# A minibinder against a Neisseria DUF2247 protein

Let's begin with the surface to be covered. On this DUF2247 family protein from Neisseria, it runs from a strand near the start of the chain, along a helix and the loop beyond, and takes in a second helix and a strand near the chain's end. Much of it is hydrophobic, with charged residues around the rim. The binder is a helical protein of 67 residues.

Here is the target, which may be one domain of the full protein: MMLKTNDIFFEFISKTWIKYKYMDDALSPLLQKGLVEVGNLLLLSELNDSRVIPAESLFDDIDKEVFINNFHSDDYLNSFQIEEHWINMILFCKNLKSYLPENRSYFVYMILSQTEYGVNFKMYKDREIEYLSENIDKYQQGIIQFKF

And here is the starting binder: MKEKYKEEDLTSEGLEEAAEAFEKHGFIEFATFLRVAASLVKNPEDLDEATRKRIVKRLNELIEEYE

Co-folded model of the target and the binder:
Amino acid sequence: MMLKTNDIFFEFISKTWIKYKYMDDALSPLLQKGLVEVGNLLLLSELNDSRVIPAESLFDDIDKEVFINNFHSDDYLNSFQIEEHWINMILFCKNLKSYLPENRSYFVYMILSQTEYGVNFKMYKDREIEYLSENIDKYQQGIIQFKF
Amino acid sequence: MKEKYKEEDLTSEGLEEAAEAFEKHGFIEFATFLRVAASLVKNPEDLDEATRKRIVKRLNELIEEYE
């Protein structure tokens, strides 16, 4: 398991949290429907049910996973405070870890990145192919990466 | 409260202990992150090197502000 942050994220998170203990129920449907394995893909069931991959526009399994397992917190949360988006999405990743297959032979990346109005979530299996740069400090937005 | 943290202190138990101590003394803005990290991290090497150093630096800064 590895937890990785860039400097932009860490400077933000270390100075702005006051009180927060529980994930907002608006995210519960994404969590409670769990995960589904489709061939070699690990997908959020809720997002897989509502999306269609245009096969000719995606080249590898990570691209397919990131296309499906992708959402913005501002589509679910009503808060305009970015701090609430961050804590909710960090707690979402923590809770989603419990849904990962127990006997899996692979690691799973979950990536949170700040956007204009919230936090983006992406998830994909580790296939020893670089999706993000090893040096995430080069990116211009706050990023936290979980490797489960 | 501990006088100074080191990277080897960042075990699951060490992070939870730090979160509790800092929350008790009013440094709650960081305690939630420490508790999430404690639930995920067993050993310091579960954190990447830059993240470990940032956590230790911040923890020690907060101790100095507490006096």

All the structures are models, so every effect on binding is a prediction and none is a measurement.

At the outset, the binder's helix 2 lies across the hydrophobic patch, the following loop hydrogen-bonds to the backbone of target L3, and helix 3 passes over target F10. Each trial makes one or more replacements in the incumbent, the best binder so far, and is judged against it.

## Helix 3 and the loop before it

Trial 1 is R54K, and it is predicted to be damaging. In the incumbent, R54 forms salt bridges with target D7 and D137, hydrogen-bonds to the backbone of target T5, and touches target N6 and F10. With lysine, the model cannot place the binder reliably. The charge is unchanged, so the likely issue is geometry: arginine's flat guanidinium group can reach several partners more readily than lysine's amine.

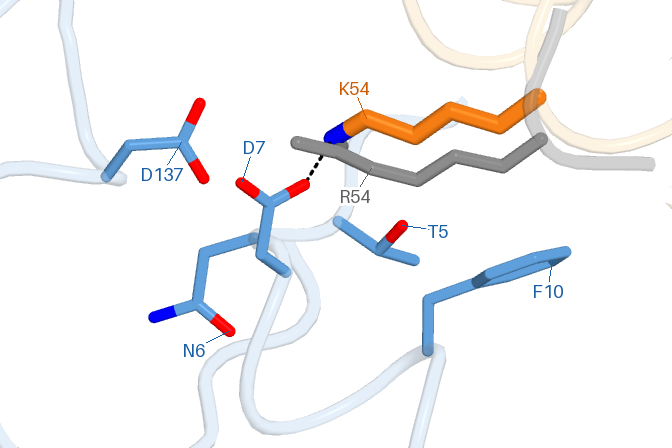
R54K beside target T5, D7, F10 and D137, with the old side chain gray, the new one orange and the target's residues blue. In every panel, a dashed line is a polar contact in that particular model; the discussion ignores those that don't recur across predictions.

In trial 2 we have L62F, which is predicted to be damaging. Binder L62 has no persistent contact with the target, yet with phenylalanine the binder's position becomes uncertain. The contacts don't explain this, although a larger side chain could disturb the binder's own core.

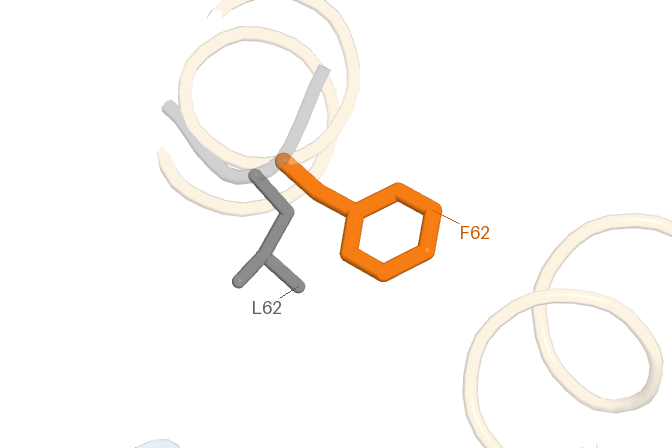
L62F, with no target residue near enough to be drawn.

Trial 3 combines D46M/D48Q/R54N and is predicted to be severely damaging. Binder D46 and D48 hydrogen-bond to target L3 backbone to backbone, and D48 also touches target M2 and K4. The variant has no dependable placement. A short, neutral asparagine cannot reproduce the salt bridges of R54, but the loop replacements may share the blame.

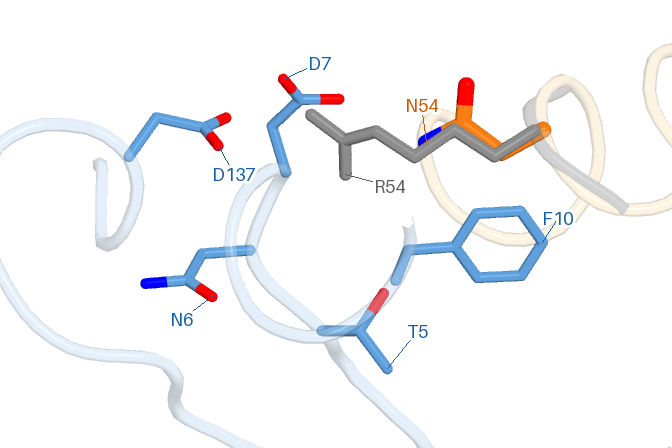
R54N near target T5, D7, F10 and D137, with the variant superimposed on the earlier design's pose.

## Helix 2 and the loops on either side

E29I, in trial 4, is predicted to be advantageous. The glutamate lies against target T16, W17 and I18. Isoleucine gives up W17 and adds target I13, E83 and I87. Nearby, binder F27, F30 and T32 pick up target K15, I13 and L91, respectively, while binder L40 loses target K97 and binder D46 loses its backbone bond.

Why might this help? The site is largely nonpolar and includes an acid, target E83, so it is probably a poor home for a negative charge. E29I joins the incumbent.

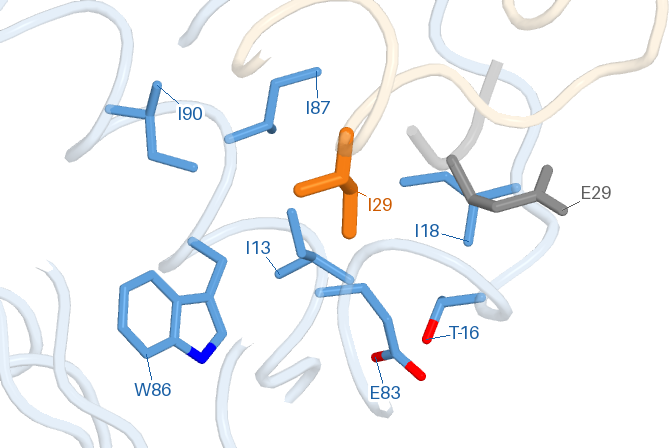
E29I among target I13, T16, I18, E83 and I87, with the old binder superimposed on the new pose.

For trial 5, the pair H25A/D48E is predicted to be tolerated, with essentially no change. Binder position 25 hydrogen-bonds to target W17 through its backbone, which alanine does too. E48 stays against target M1 and K4, though the backbone bond to target L3 drops out, as does the contact between binder D46 and target M2. We keep the incumbent.

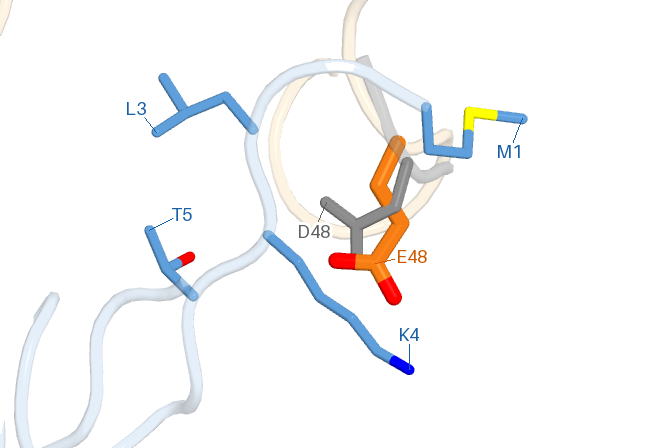
D48E alongside target M1, L3, K4 and T5.

Trial 6 brings T32V, predicted to be advantageous. Threonine touches target I87 and L91, and valine retains only L91. Binder L40 recovers target K97, but other contacts lapse, including binder I29 with target I18 and binder V36 with target F146. So added contact is not the evident explanation. Valine is nearly threonine's shape, with a methyl in place of the hydroxyl, and it probably costs less to bury against these hydrocarbon side chains. The incumbent now carries E29I/T32V.

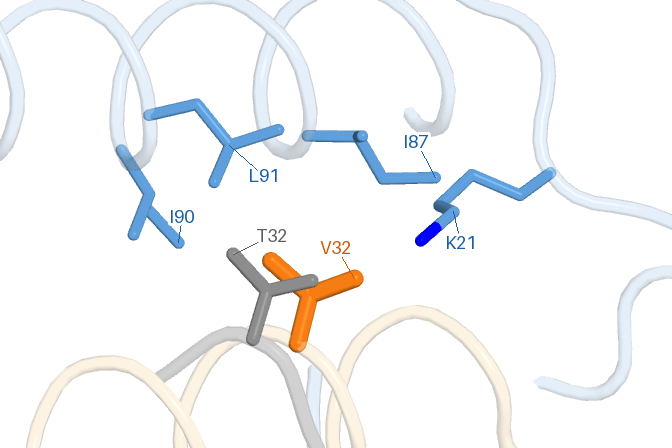
T32V facing target I87, I90 and L91.

## The arginines of helix 3 and the edges of the site

In trial 7, R58H is predicted to be damaging. Binder R58 rests against target F10 and S14 and hydrogen-bonds to the S14 backbone. Histidine keeps both neighbours but loses the bond, perhaps for lack of reach. Contacts along helix 2 also shift, with binder F33 leaving target I13, so the missing bond may be only part of the story.

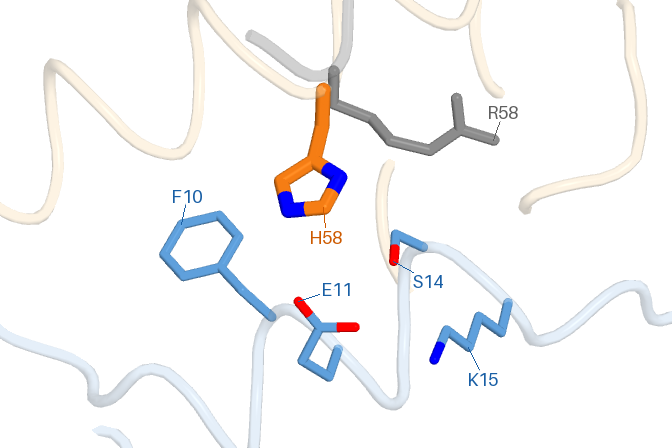
R58H next to target F10, E11, S14 and K15.

Trial 8, R54Y, is predicted to be severely damaging. Tyrosine still touches target F10, but the salt bridges to target D7 and D137 and the bond to the T5 backbone disappear. Binder T51 loses its own bond to that backbone. A few new hydrophobic contacts along helix 2 apparently cannot make up for this polar network.

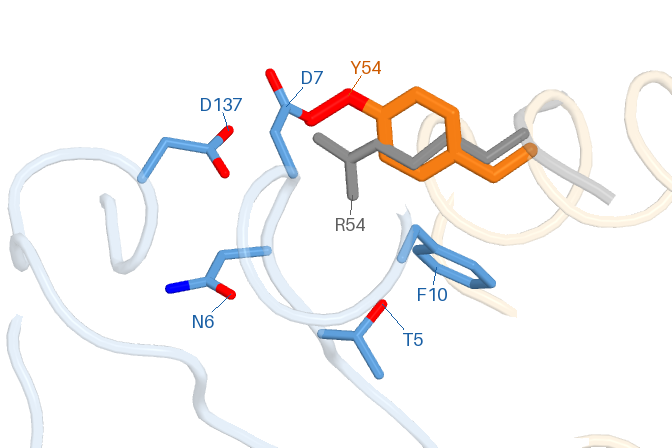
R54Y with target T5, N6, D7, F10 and D137.

With L47Q/I55V/R58K, trial 9 is predicted to be severely damaging. In the incumbent, binder L47 covers target L3, while I55 and R58 flank target F10. The replacements make the first polar, shrink the second and remove the guanidinium of the third. No trustworthy complex emerges, and we cannot tell which replacement matters most.

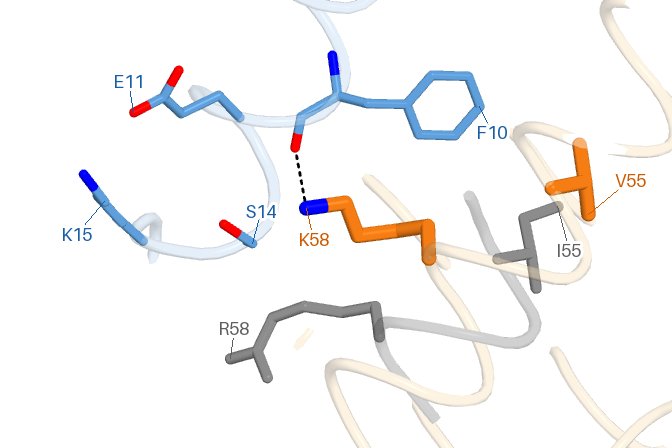
R58K and I55V near target F10, E11, S14 and K15.

Trial 10 pairs I28L/R54A, a combination predicted to be damaging. Binder I28 touches target I18, Y20 and K21, whereas leucine reaches only Y20. A54 keeps target F10 but has no group to form the arginine's salt bridges or hydrogen bond. That loss fits the earlier trials at position 54, though the reduced contact at 28 could contribute.

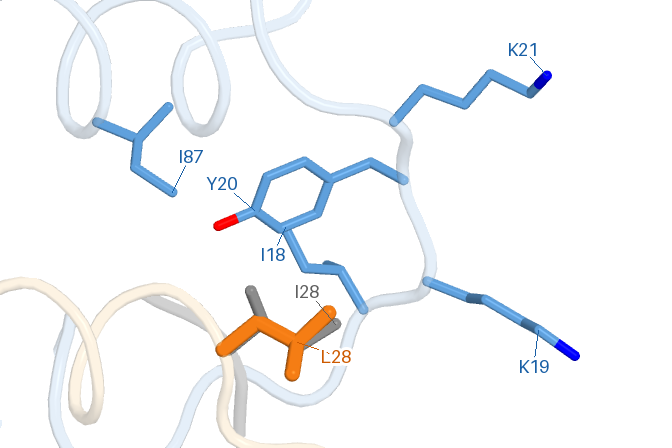
I28L beside target I18, K19, Y20 and K21.

D48E on its own is trial 11, and it is predicted to be tolerated, making no real difference. Like aspartate, glutamate touches target M1 and K4, and this time the backbone bond to target L3 survives. The side chain keeps its charge and the bond comes from the main chain, so the extra length seems unimportant. The incumbent keeps D48.

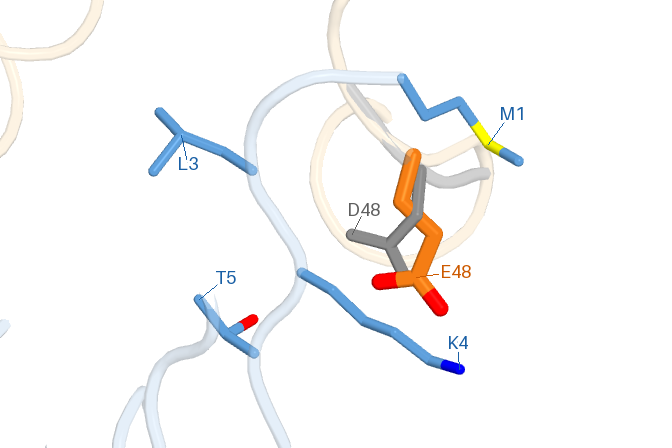
D48E near target M1, L3, K4 and T5.

## Along the face of helix 2

Trial 12 introduces A37K, which is predicted to be severely damaging. Binder A37 only grazes target L3, and with lysine the model finds no convincing arrangement of the two proteins. Notice that a slight contact need not mean spare room. A long, charged side chain here probably crowds the target's strand or the binder's own core.

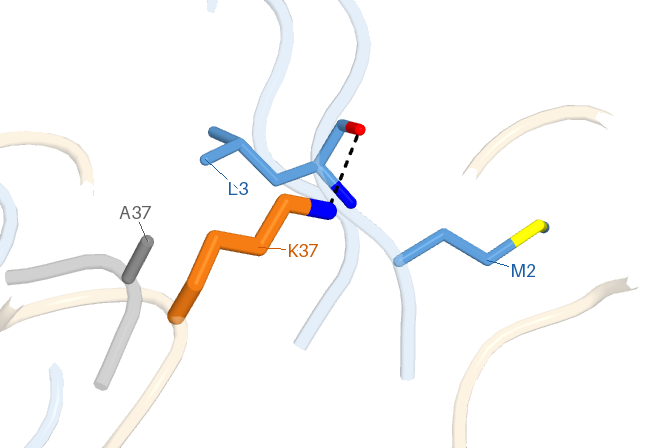
A37K close to target M2 and L3.

V32R, in trial 13, is predicted to be severely damaging. Valine sits against target L91, and with arginine the binder has no reliable position. Taken with threonine and valine, this suggests that position 32 suits a compact, nonpolar residue, with little allowance for bulk or charge.

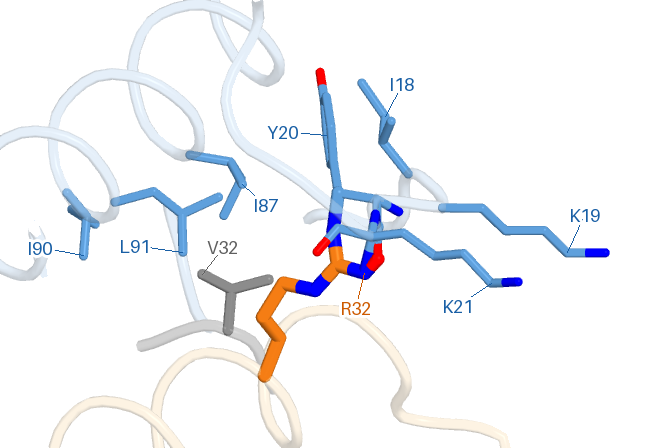
V32R amid target Y20, K21, I87, I90 and L91.

In trial 14, I29Y/R58Q is predicted to be tolerated, coming out about level with the incumbent. Y29 keeps target T16, E83 and I87 and trades I13 for I18. Q58 touches target S14 but loses the bond to its backbone and the contact with target F10. That bond is therefore dispensable in this combination, although a gain from tyrosine could be masking a cost. Neither replacement is kept.

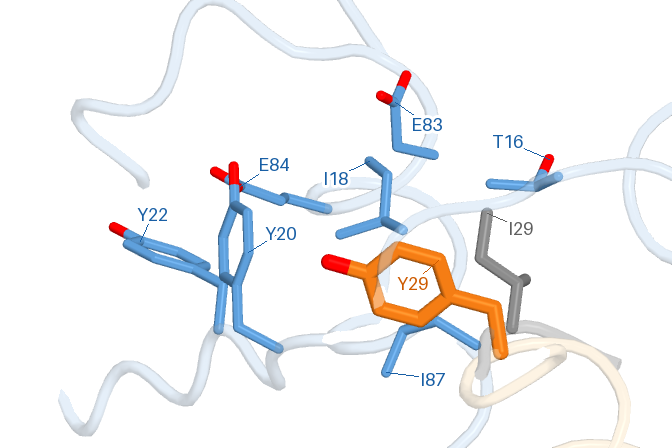
I29Y among target T16, I18, E83 and I87.

Trial 15 is I28F/L40F, and the prediction is that it is advantageous. At one end of helix 2, F28 retains target I18 and Y20 and exchanges K21 for K19. At the other, F40 keeps target F146 and F148, leaves K97 and reaches M2 and L3. Binder I29 also regains target I18.

Both rings lie beside aromatic target residues and plausibly cover more nonpolar surface, but we cannot divide the credit. Both enter the incumbent.

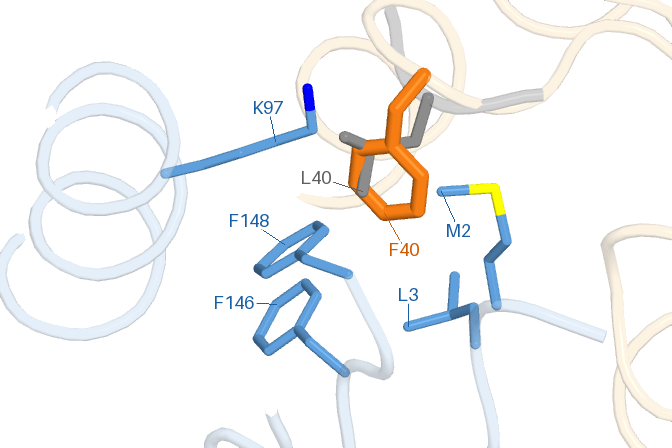
L40F with target M2, L3, K97, F146 and F148.

## Around target F10 and I13

Trial 16 makes the replacement I55L, predicted to be severely damaging. Either side chain touches target F10, so the visible differences lie nearby. Binder T51 loses a hydrogen bond to target T5, binder F33 moves from T5 to F10, and binder F27 leaves target K15, while binder R58 gains a bond to target S14. These mixed shifts do not readily account for so large an effect.

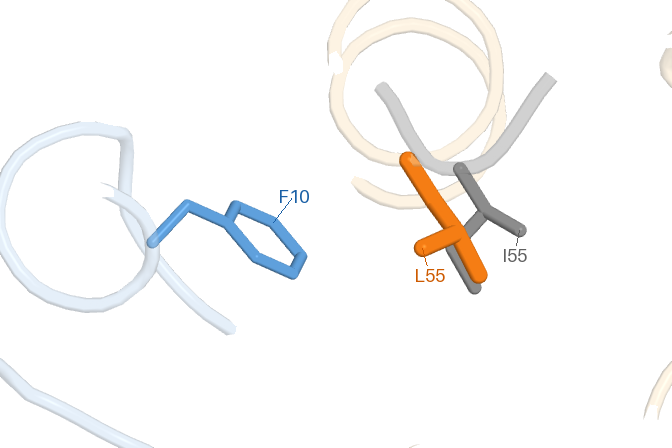
I55L against target F10.

Trial 17 combines I29L/I55L/L62F and is predicted to be advantageous. L29 keeps target I13, E83 and I87, and gives up T16 and I18 for W86. L55 still touches target F10, F62 has no lasting target contact, and binder F40 adds target M1.

Recall that I55L and L62F are each predicted to be damaging alone, the latter in an earlier incumbent. Leucine at 29 may fit well enough to outweigh them, or the replacements may accommodate one another within the binder. With no trial of I29L alone, we cannot say. All three are carried forward.

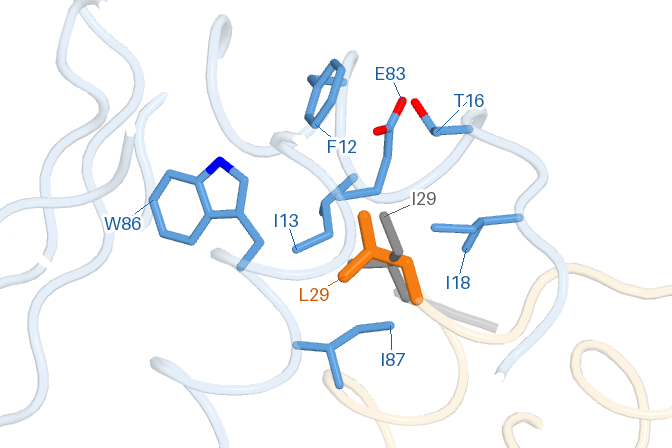
I29L surrounded by target I13, T16, I18, E83, W86 and I87.

## What this surface asks of a binder

The best design overall carries I28F/E29L/T32V/L40F/I55L/L62F. It is predicted to be far better than the starting binder, and its interface is modelled with confidence.

Its sequence is: MKEKYKEEDLTSEGLEEAAEAFEKHGFFLFAVFLRVAASFVKNPEDLDEATRKRLVKRLNEFIEEYE

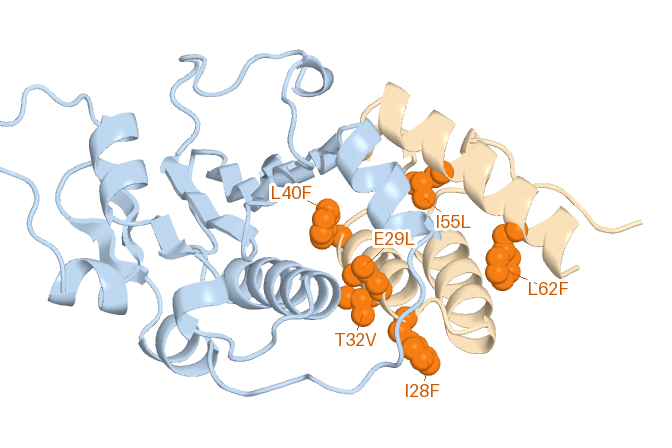
The whole final complex, with the target pale blue, the binder pale orange and side chains that differ from the start as orange spheres.

The predictions favor a hydrophobic face on helix 2. Binder position 29 suits isoleucine or leucine against target I13 and I87, and position 32 suits a compact valine against target L91. Phenylalanines at 28 and 40 are favored as a pair, reaching target Y20 at one end and target L3, F146 and F148 at the other. Binder F30, F33 and V36 fill the middle, though no trial varies them.

On helix 3, the predictions favor arginine at 54, joining target D7, D137 and the T5 backbone. Every variant without it fares worse. Arginine at 58, beside target S14, is worth keeping but appears more negotiable. Position 55 stays hydrophobic against target F10, with leucine there and phenylalanine at 62 supported only together with L29. The binder's loop bonds to the backbone of target L3 and accepts either acid at 48.

What the predictions advise against is an acid at 29, long charged side chains at 32 or 37, and the assumption that a conservative replacement on helix 3 is harmless.